# Mutating a minibinder against a bacterial DUF4359 domain-containing protein

The target is a bacterial DUF4359 domain-containing protein.

Target sequence: MESSWLPPRFSLGKMSFLATFGATSFACLGAAMAITNPTPAAYSRYATHQLTQYAQSNICAEAPTAFGLKEECRSLLKSNQPEIQSFIMSHTDRRNFFFFSVYTTDLAIASFLPSYQLQTIGLFQGFYVVRMEQ

Starting binder sequence: HEERRRRNEELAERLRPLMRQNLDEALALARARRRAGSGPESEALKAAAFQLLLDAVIIDLRIEELEEEEEEEEQ

Co-folded model of the target and the binder:
Amino acid sequence: MESSWLPPRFSLGKMSFLATFGATSFACLGAAMAITNPTPAAYSRYATHQLTQYAQSNICAEAPTAFGLKEECRSLLKSNQPEIQSFIMSHTDRRNFFFFSVYTTDLAIASFLPSYQLQTIGLFQGFYVVRMEQ
Amino acid sequence: HEERRRRNEELAERLRPLMRQNLDEALALARARRRAGSGPESEALKAAAFQLLLDAVIIDLRIEELEEEEEEEEQ
Repeated sequence: MESSWLPPRFSLGKMSFLATFGATSFACLGAAMAITNPTPAAYSRYATHQLTQYAQSNICAEAPTAFGLKEECRSLLKSNQPEIQSFIMSHTDRRNFFFFSVYTTDLAIASFLPSYQLQTIGLFQGFYVVRMEQ
Repeated sequence: HEERRRRNEELAERLRPLMRQNLDEALALARARRRAGSGPESEALKAAAFQLLLDAVIIDLRIEELEEEEEEEEQ
């Protein structure tokens, strides 16, 4: 007759609710990160855009004083976007960590120069460059 | 050390003319491409000009890296 003193003092529903809410939130975050983990194609487009902007601002600006040469420089870059993208893809290694990726791009121009490496972290459909020596 | 900084300065000074040479040659080939019109010759000139321009860009990136290292050492 004493079973009436067994109140549900511990809120199993509250404990279960808090654990479920936390687990559900963590699972949603993980799924969102996995779905938005950038692809190699997305990286190549990003990197192509960045390289093109750099070249237009820093290389085409140094074109000779002859008229039209700066426009020719810009046109050459714009008309060869697929070639820039192909160069980047062929020189990039992707490490996929499921929720994010690390892209390592090796820029080498000739055998007489050491290679120049860039590392880029991809997550949430974004890219964040981390500079490397060597 | 001082020796590494001097080496970086010397390398950057040697790379600048190389970058400019590649840029100038790329633009010369691009102008020749316009005179060639369309066809296999034009596409070959476009590809050669682009390769030279890409090399110039990469050389400039290397120069920027060397100059950035020098600035860090001065700080």

All structures and outcomes here are computed predictions, and none has been checked by experiment.

## L61M, R62P and E65Q

The predicted verdict on L61M, R62P and E65Q is essentially unchanged binding, so the starting design remains the template, the best design so far.

On the binder's second helix, Met61 keeps leucine's contact with target Tyr54 and also reaches Leu107 and Tyr116. Gln65 keeps glutamate's contact with target Tyr116 and adds Met132. Arg62 only grazes target Pro114, whereas Pro62 rests against Tyr116. Proline tends to disrupt helices, which may offset the added packing.

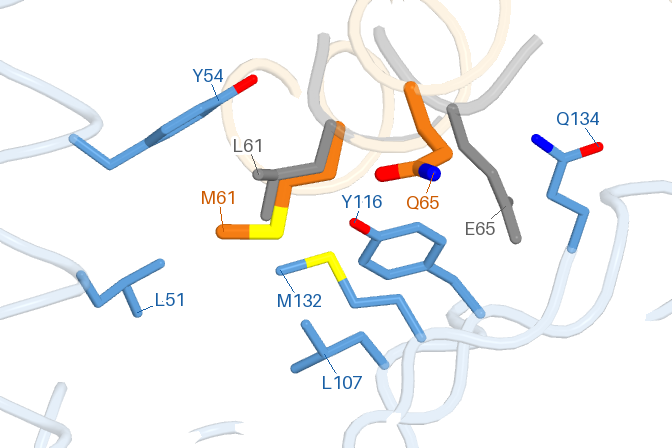
L61M and E65Q near target Tyr54, Leu107, Tyr116 and Met132, with old side chains gray, new ones orange and target residues blue. Throughout, dashed lines are the polar contacts of just the one model drawn; some don't hold up in repeat predictions, and the text doesn't count them.

## F50L, V57F and I58F

Grafting F50L, V57F and I58F onto the template loosens its predicted grip on the target, and the mutations are dropped.

Leu50 meets the same target residues as phenylalanine, and Phe58 adds target His91 to isoleucine's partners. Val57 sits among target Leu51, Tyr54, Ala55 and Ile59, but Phe57 loses Ala55 and Ile59. The ring may be too large for this spot, although its effect is not isolated.

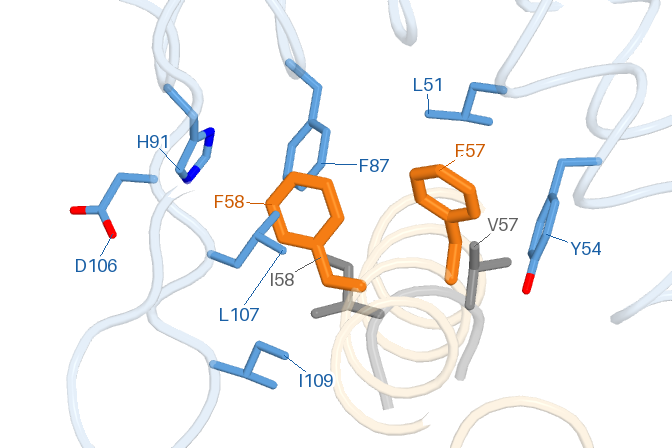
I58F and V57F beside target Leu51, Tyr54, Phe87 and His91.

## L23G, V57F and E64D

Modeled here are L23G, V57F and E64D, and they appear to impair binding severely. The template stays.

No reliable bound arrangement emerges, so only the old contacts offer clues. Glycine removes the first-helix leucine side chain that lies against target Ile59 and Glu62, and it also favors helices poorly. Phe57 may again crowd its site, while Asp64 shortens a side chain that only brushes target Tyr54.

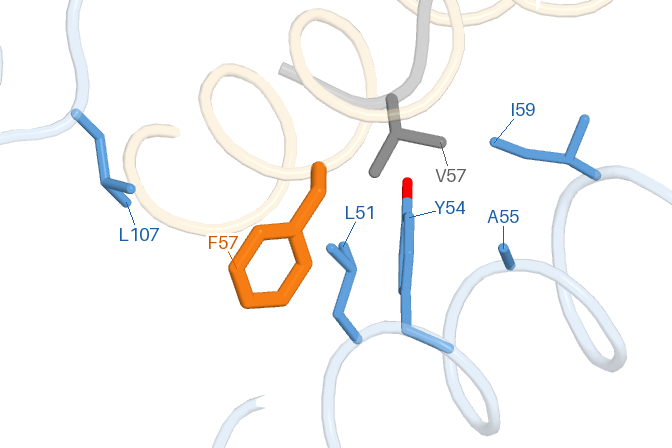
V57F with target Leu51, Tyr54, Ala55 and Ile59.

## A28Y, V57T and D60Q

Under A28Y, V57T and D60Q, predicted binding is better, and this variant becomes the template.

Threonine is branched and sized like valine, and it keeps target Leu51, Tyr54 and Ala55 while releasing Ile59. Gln60 still lies against target Tyr54 and Ile59 but lacks aspartate's hydrogen bond to Tyr54. Position 28 makes no lasting contact either way.

Elsewhere, binder Arg33 gains a salt bridge to target Glu72, and binder Arg34 a hydrogen bond to the backbone of target Phe67. Such adjustments may contribute, since contacts at the mutated sites do not explain the gain.

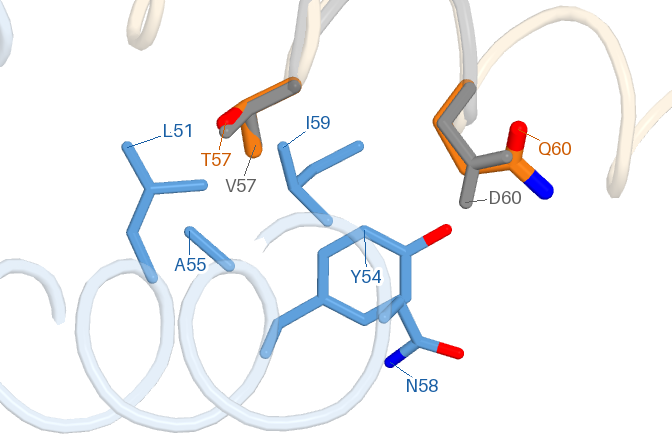
V57T and D60Q beside target Leu51, Tyr54, Ala55 and Ile59.

## L15Y, L29F and E65Q

With L15Y, L29F and E65Q, the interface is expected to become stronger, and all three are carried forward.

On the first helix, Leu15 hardly reaches target Leu113, whereas Tyr15 settles against Pro114. Aromatic rings often pair well with proline. Gln65 keeps target Tyr116 and adds packing with Met132 and a hydrogen bond to its backbone. Unlike glutamate, its amide can donate such a bond. Either change could help, while position 29 has no steady target partner.

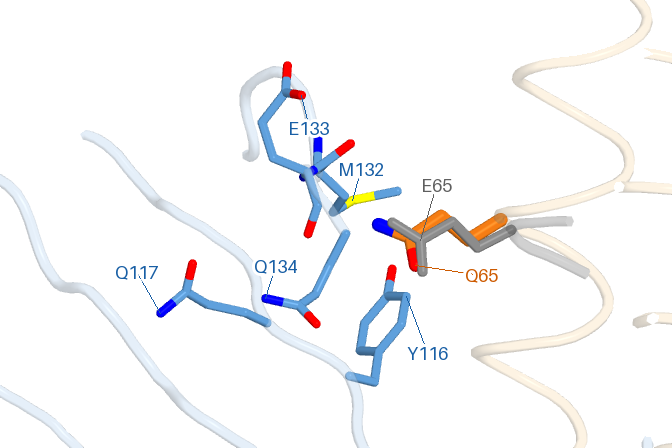
E65Q beside target Tyr116 and Met132.

## A56I, L61I, R62S and E72D

The computed verdict on A56I, L61I, R62S and E72D is greatly reduced binding, so the template is kept.

Ile61 holds target Tyr54 but loses leucine's contact with Tyr116, perhaps because branching near the backbone limits its reach. Ile56, Ser62 and Asp72 retain their respective target partners, Ile59, Pro114 and Arg131, and Ser62 adds target Ser115. The whole binder shifts, however, and its Tyr15, Met19 and Arg20 lose contacts. That displacement may matter more than any local change.

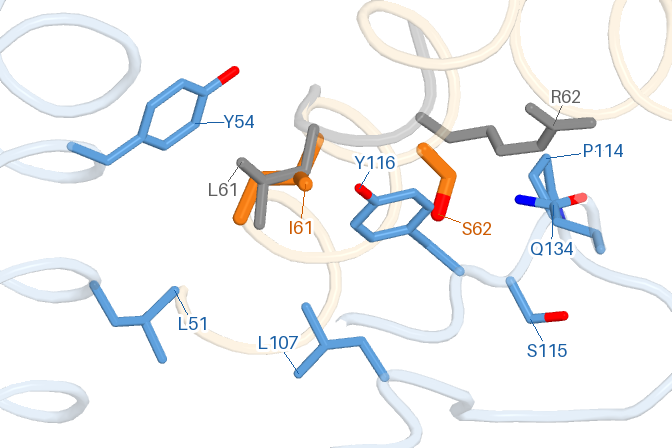
L61I and R62S near target Tyr54, Pro114, Ser115 and Tyr116.

## R20V, R34S and E69K

Adding R20V, R34S and E69K to the template weakens its modeled hold on the target, and none is retained.

Arg20 forms a salt bridge with target Glu62 and bonds to its backbone, while Arg34 bonds to the backbone of target Phe67. The much shorter valine and serine lose these links. Lys69 gains a salt bridge to target Glu133, which apparently cannot compensate.

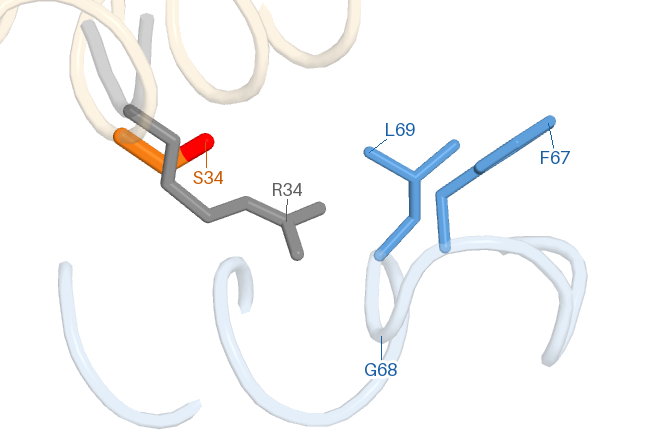
R34S beside target Phe67, Gly68 and Leu69.

## F50L, D55A, L61M and E70A

This model carries F50L, D55A, L61M and E70A, which appear to enhance binding. The variant becomes the template.

Met61 extends leucine's packing from target Tyr54 and Tyr116 to Leu51 and Leu107, and its backbone hydrogen-bonds to Tyr54. A flexible, unbranched side chain plausibly suits this hydrophobic cluster. Ala55 keeps target Ile109 while removing a charge beside that nonpolar residue. Leu50 retains target Asn80 and Ile84 but gives up Glu83, and position 70 has no steady contact. Credit belongs to the set.

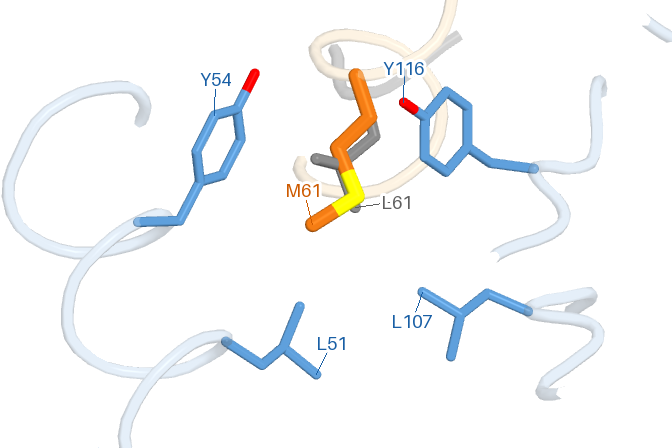
L61M among target Leu51, Tyr54, Leu107 and Tyr116.

## L27Y, K46L, R62V and Q65L

Under L27Y, K46L, R62V and Q65L, predicted binding is far worse, and the template stands.

Tyr27 keeps target Leu69 and Cys73 but loses Ala63, suggesting a poorer fit than leucine's. Leu46 only skims target Asn80, where lysine makes firm contact. Val62 and Leu65 cannot form side-chain hydrogen bonds, so the links to the backbones of target Ser115 and Met132 disappear.

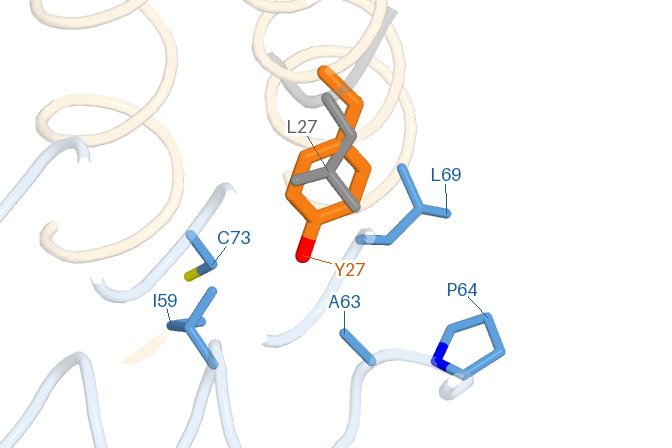
L27Y beside target Ala63, Leu69 and Cys73.

## L18M, L50Y, L53F and R62W

With L18M, L50Y, L53F and R62W, the interface is expected to become much weaker, so the variant is set aside.

Met18 loses target Pro114, and Phe53 trades target Leu77 for Ile59. Trp62 gains target Tyr116 but gives up Gln134 and the bond to Ser115. Tyr50 does add a hydrogen bond to the backbone of target Glu83, yet the combined aromatic bulk may keep the second helix from seating well.

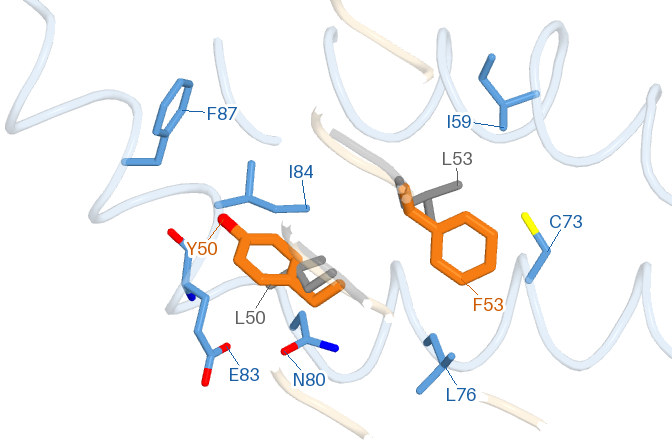
L53F and L50Y near target Cys73, Leu76, Asn80 and Glu83.

## R31F, A49Y, M61W and E68W

For R31F, A49Y, M61W and E68W, the predicted verdict is sharply reduced binding. The template is unchanged.

Trp61 touches the same residues as methionine but loses the hydrogen bond to target Tyr54, and Trp68 forfeits the salt bridge to target Arg131. Phe31 keeps arginine's partners. Tyr49 spreads from target Leu76 onto Glu72, while binder Ala30 and Leu53 lose contacts there. The large rings may be displacing their neighbors.

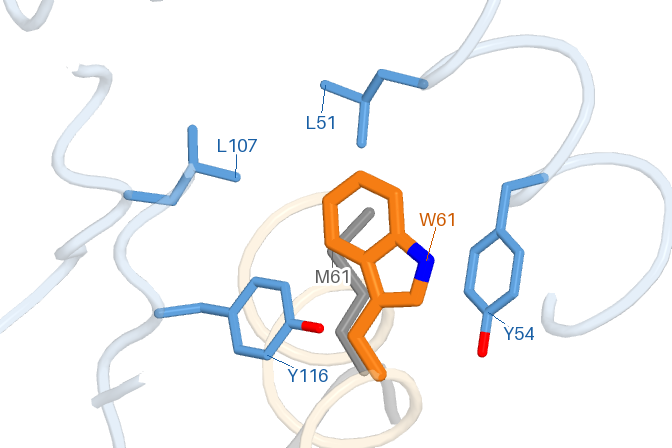
M61W among target Leu51, Tyr54, Leu107 and Tyr116.

## K46N, I59T and R62P

Grafting K46N, I59T and R62P onto the template loosens its computed grip, and they are discarded.

Asn46 replaces packing against target Asn80 with a hydrogen bond, and Thr59 keeps target Pro114. Pro62 gains target Tyr116 but loses arginine's bond to the Ser115 backbone, while neighboring binder Met61 loses target Leu51. Proline lacks the backbone NH that a helix uses for hydrogen bonding, so local distortion is plausible.

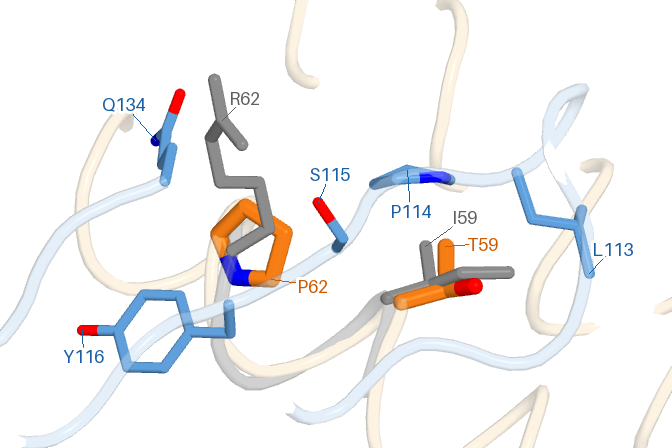
R62P and I59T beside target Pro114, Ser115 and Tyr116.

## A12I, A32R and R62P

When A12I, A32R and R62P are modeled, they appear to impair binding, and the template remains.

Positions 12 and 32 have no stable target contacts before or after. Pro62 again gains target Tyr116 and loses the Ser115 bond, this time losing Pro114 too. Proline is therefore the likeliest cause. Such a penalty could also explain why L61M and E65Q bring no predicted gain alongside R62P, although each appears in an improved variant without it.

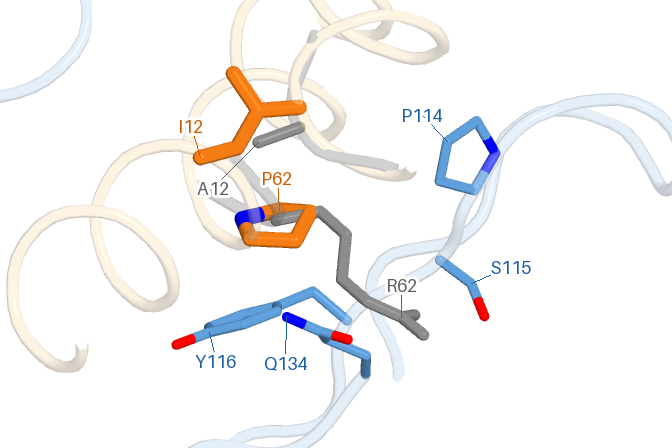
R62P and A12I with target Pro114, Ser115, Tyr116 and Gln134.

## R16K, K46H, L50F and E68A

Under R16K, K46H, L50F and E68A, predicted binding is about the same, and the template is kept.

His46 hydrogen-bonds to target Ser79 and Asn80, and Phe50 regains target Glu83. Against that, Ala68 loses the salt bridge to target Arg131, and binder Arg62 and Gln65 lose their bonds to the target backbone. Position 16 remains without a steady partner. Gains and losses may cancel.

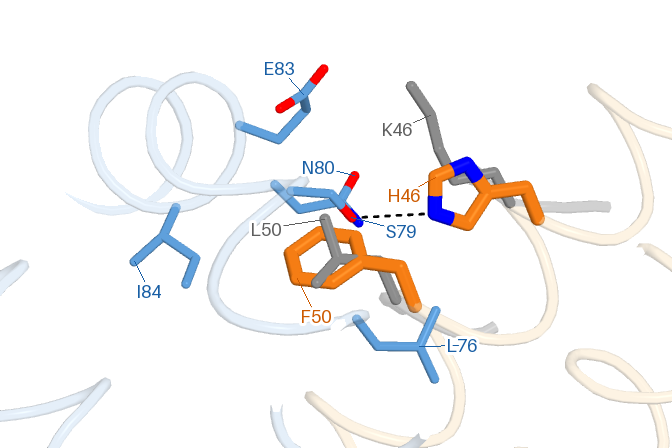
L50F and K46H near target Ser79, Asn80, Glu83 and Ile84.

## L18I, Q51M and I59T

With L18I, Q51M and I59T, the interface is expected to be neither clearly stronger nor weaker, so none is adopted.

Ile18 draws back from target Leu113 and Pro114, while Met51 and Thr59 preserve contacts with target Ile109 and Pro114, respectively. These binder positions seem to tolerate replacements of similar size.

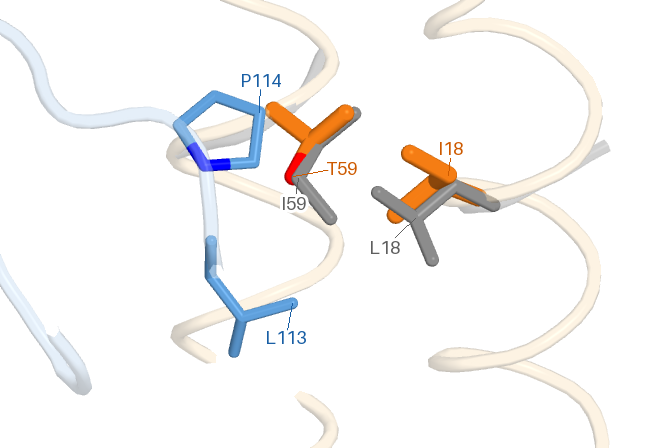
L18I and I59T beside target Leu113 and Pro114.

## R34A, K46R, E64R and E72M

The modeled verdict on R34A, K46R, E64R and E72M is roughly unchanged binding, and the template stays.

Ala34 loses the salt bridge to target Glu72, and Arg64 loses the hydrogen bond to target Tyr54. Arg46 may compensate by bonding to target Asn80 and pairing with Glu83. Binder Met72 gives up only a marginal contact with target Arg131.

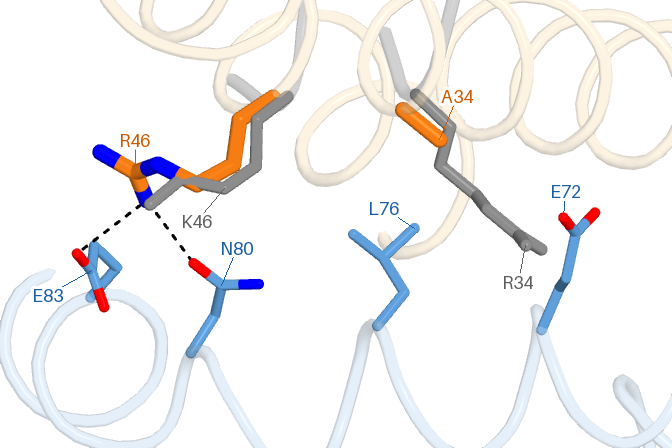
K46R and R34A near target Glu72, Asn80 and Glu83.

## E25M, K46N and E64D

Placing E25M, K46N and E64D on the template leaves its predicted grip much as it is, and they are not carried forward.

Asn46 again hydrogen-bonds to target Asn80. The shorter Asp64 loses glutamate's packing against target Tyr54 but keeps the hydrogen bond, and position 25 has no steady contact either way. Keeping the same polar partners may explain the tolerance.

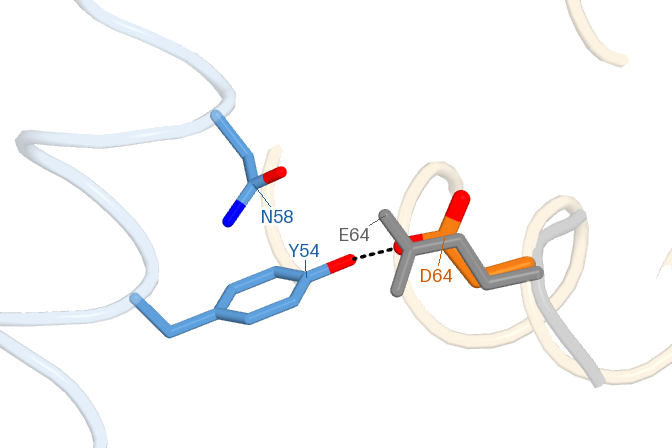
E64D beside target Tyr54 and Asn58.

## M19K, L50F, I59T and Q65E

Modeled together, M19K, L50F, I59T and Q65E appear to leave binding largely unaffected, so the template stands.

Lys19 keeps methionine's contact with target Ile59, presumably through its hydrocarbon stem, and adds a salt bridge to target Glu62. Phe50 regains target Glu83, and binder Thr59 stays on target Pro114. Glu65 loses the bond to the backbone of target Met132, possibly offsetting these gains.

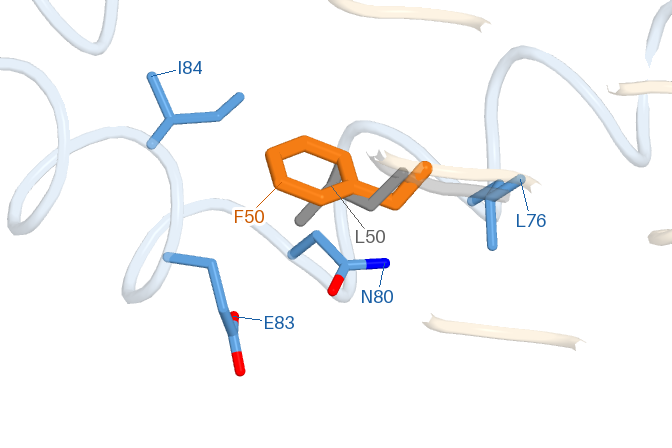
L50F beside target Asn80, Glu83 and Ile84.

## The resulting design

The best design overall is the template formed by adding F50L, D55A, L61M and E70A to the earlier A28Y, V57T, D60Q, L15Y, L29F and E65Q. Its predicted binding is far better than the starting design's, and its interface is modeled with confidence.

Final binder sequence: HEERRRRNEELAERYRPLMRQNLDEALYFARARRRAGSGPESEALKAAALQLLLAATIIQMRIEQLEEEAEEEEQ

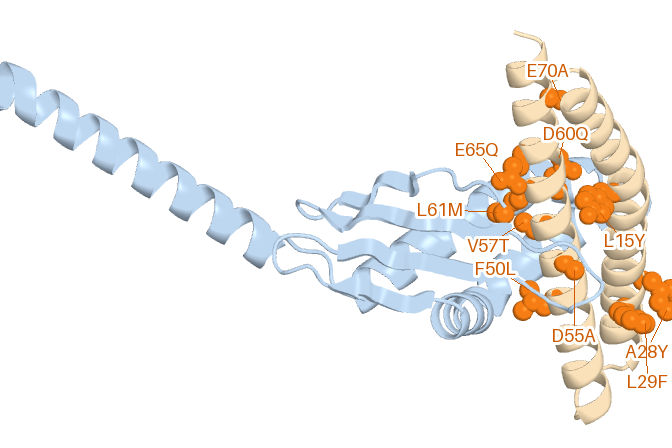
The whole final complex, with the target pale blue, the binder pale orange and side chains that differ from the start as orange spheres.

## What the predictions favor

Because the mutations come in groups, preferences at single positions are inferences. The predictions favor a core of moderately sized, mostly aliphatic side chains. Binder Leu23, Leu27 and Leu53 cover the target around Ile59, Leu69 and Cys73, while binder Leu54 and Ile58 meet target Phe87. Beside target Tyr54, the favored combination is a compact threonine at 57, glutamine at 60 and a flexible methionine at 61. Binder Tyr15 supplies a ring against target Pro114, and binder Ala55 a small nonpolar surface against target Ile109.

Around this core, the models favor long hydrogen-bond donors: binder Arg20, Arg62 and Gln65 reach the backbones of target Glu62, Ser115 and Met132, respectively. The salt bridges from binder Arg34 and Glu68 seem dispensable when other contacts are gained. Binder position 46 accepts several polar residues, 50 leucine or phenylalanine, and 59 isoleucine or threonine.

The predictions argue against proline at 62, phenylalanine at 57, glycine at 23, shortening Arg20 and Arg34 together, and combinations that bring large aromatic rings into binder positions 27, 49, 53 or 61.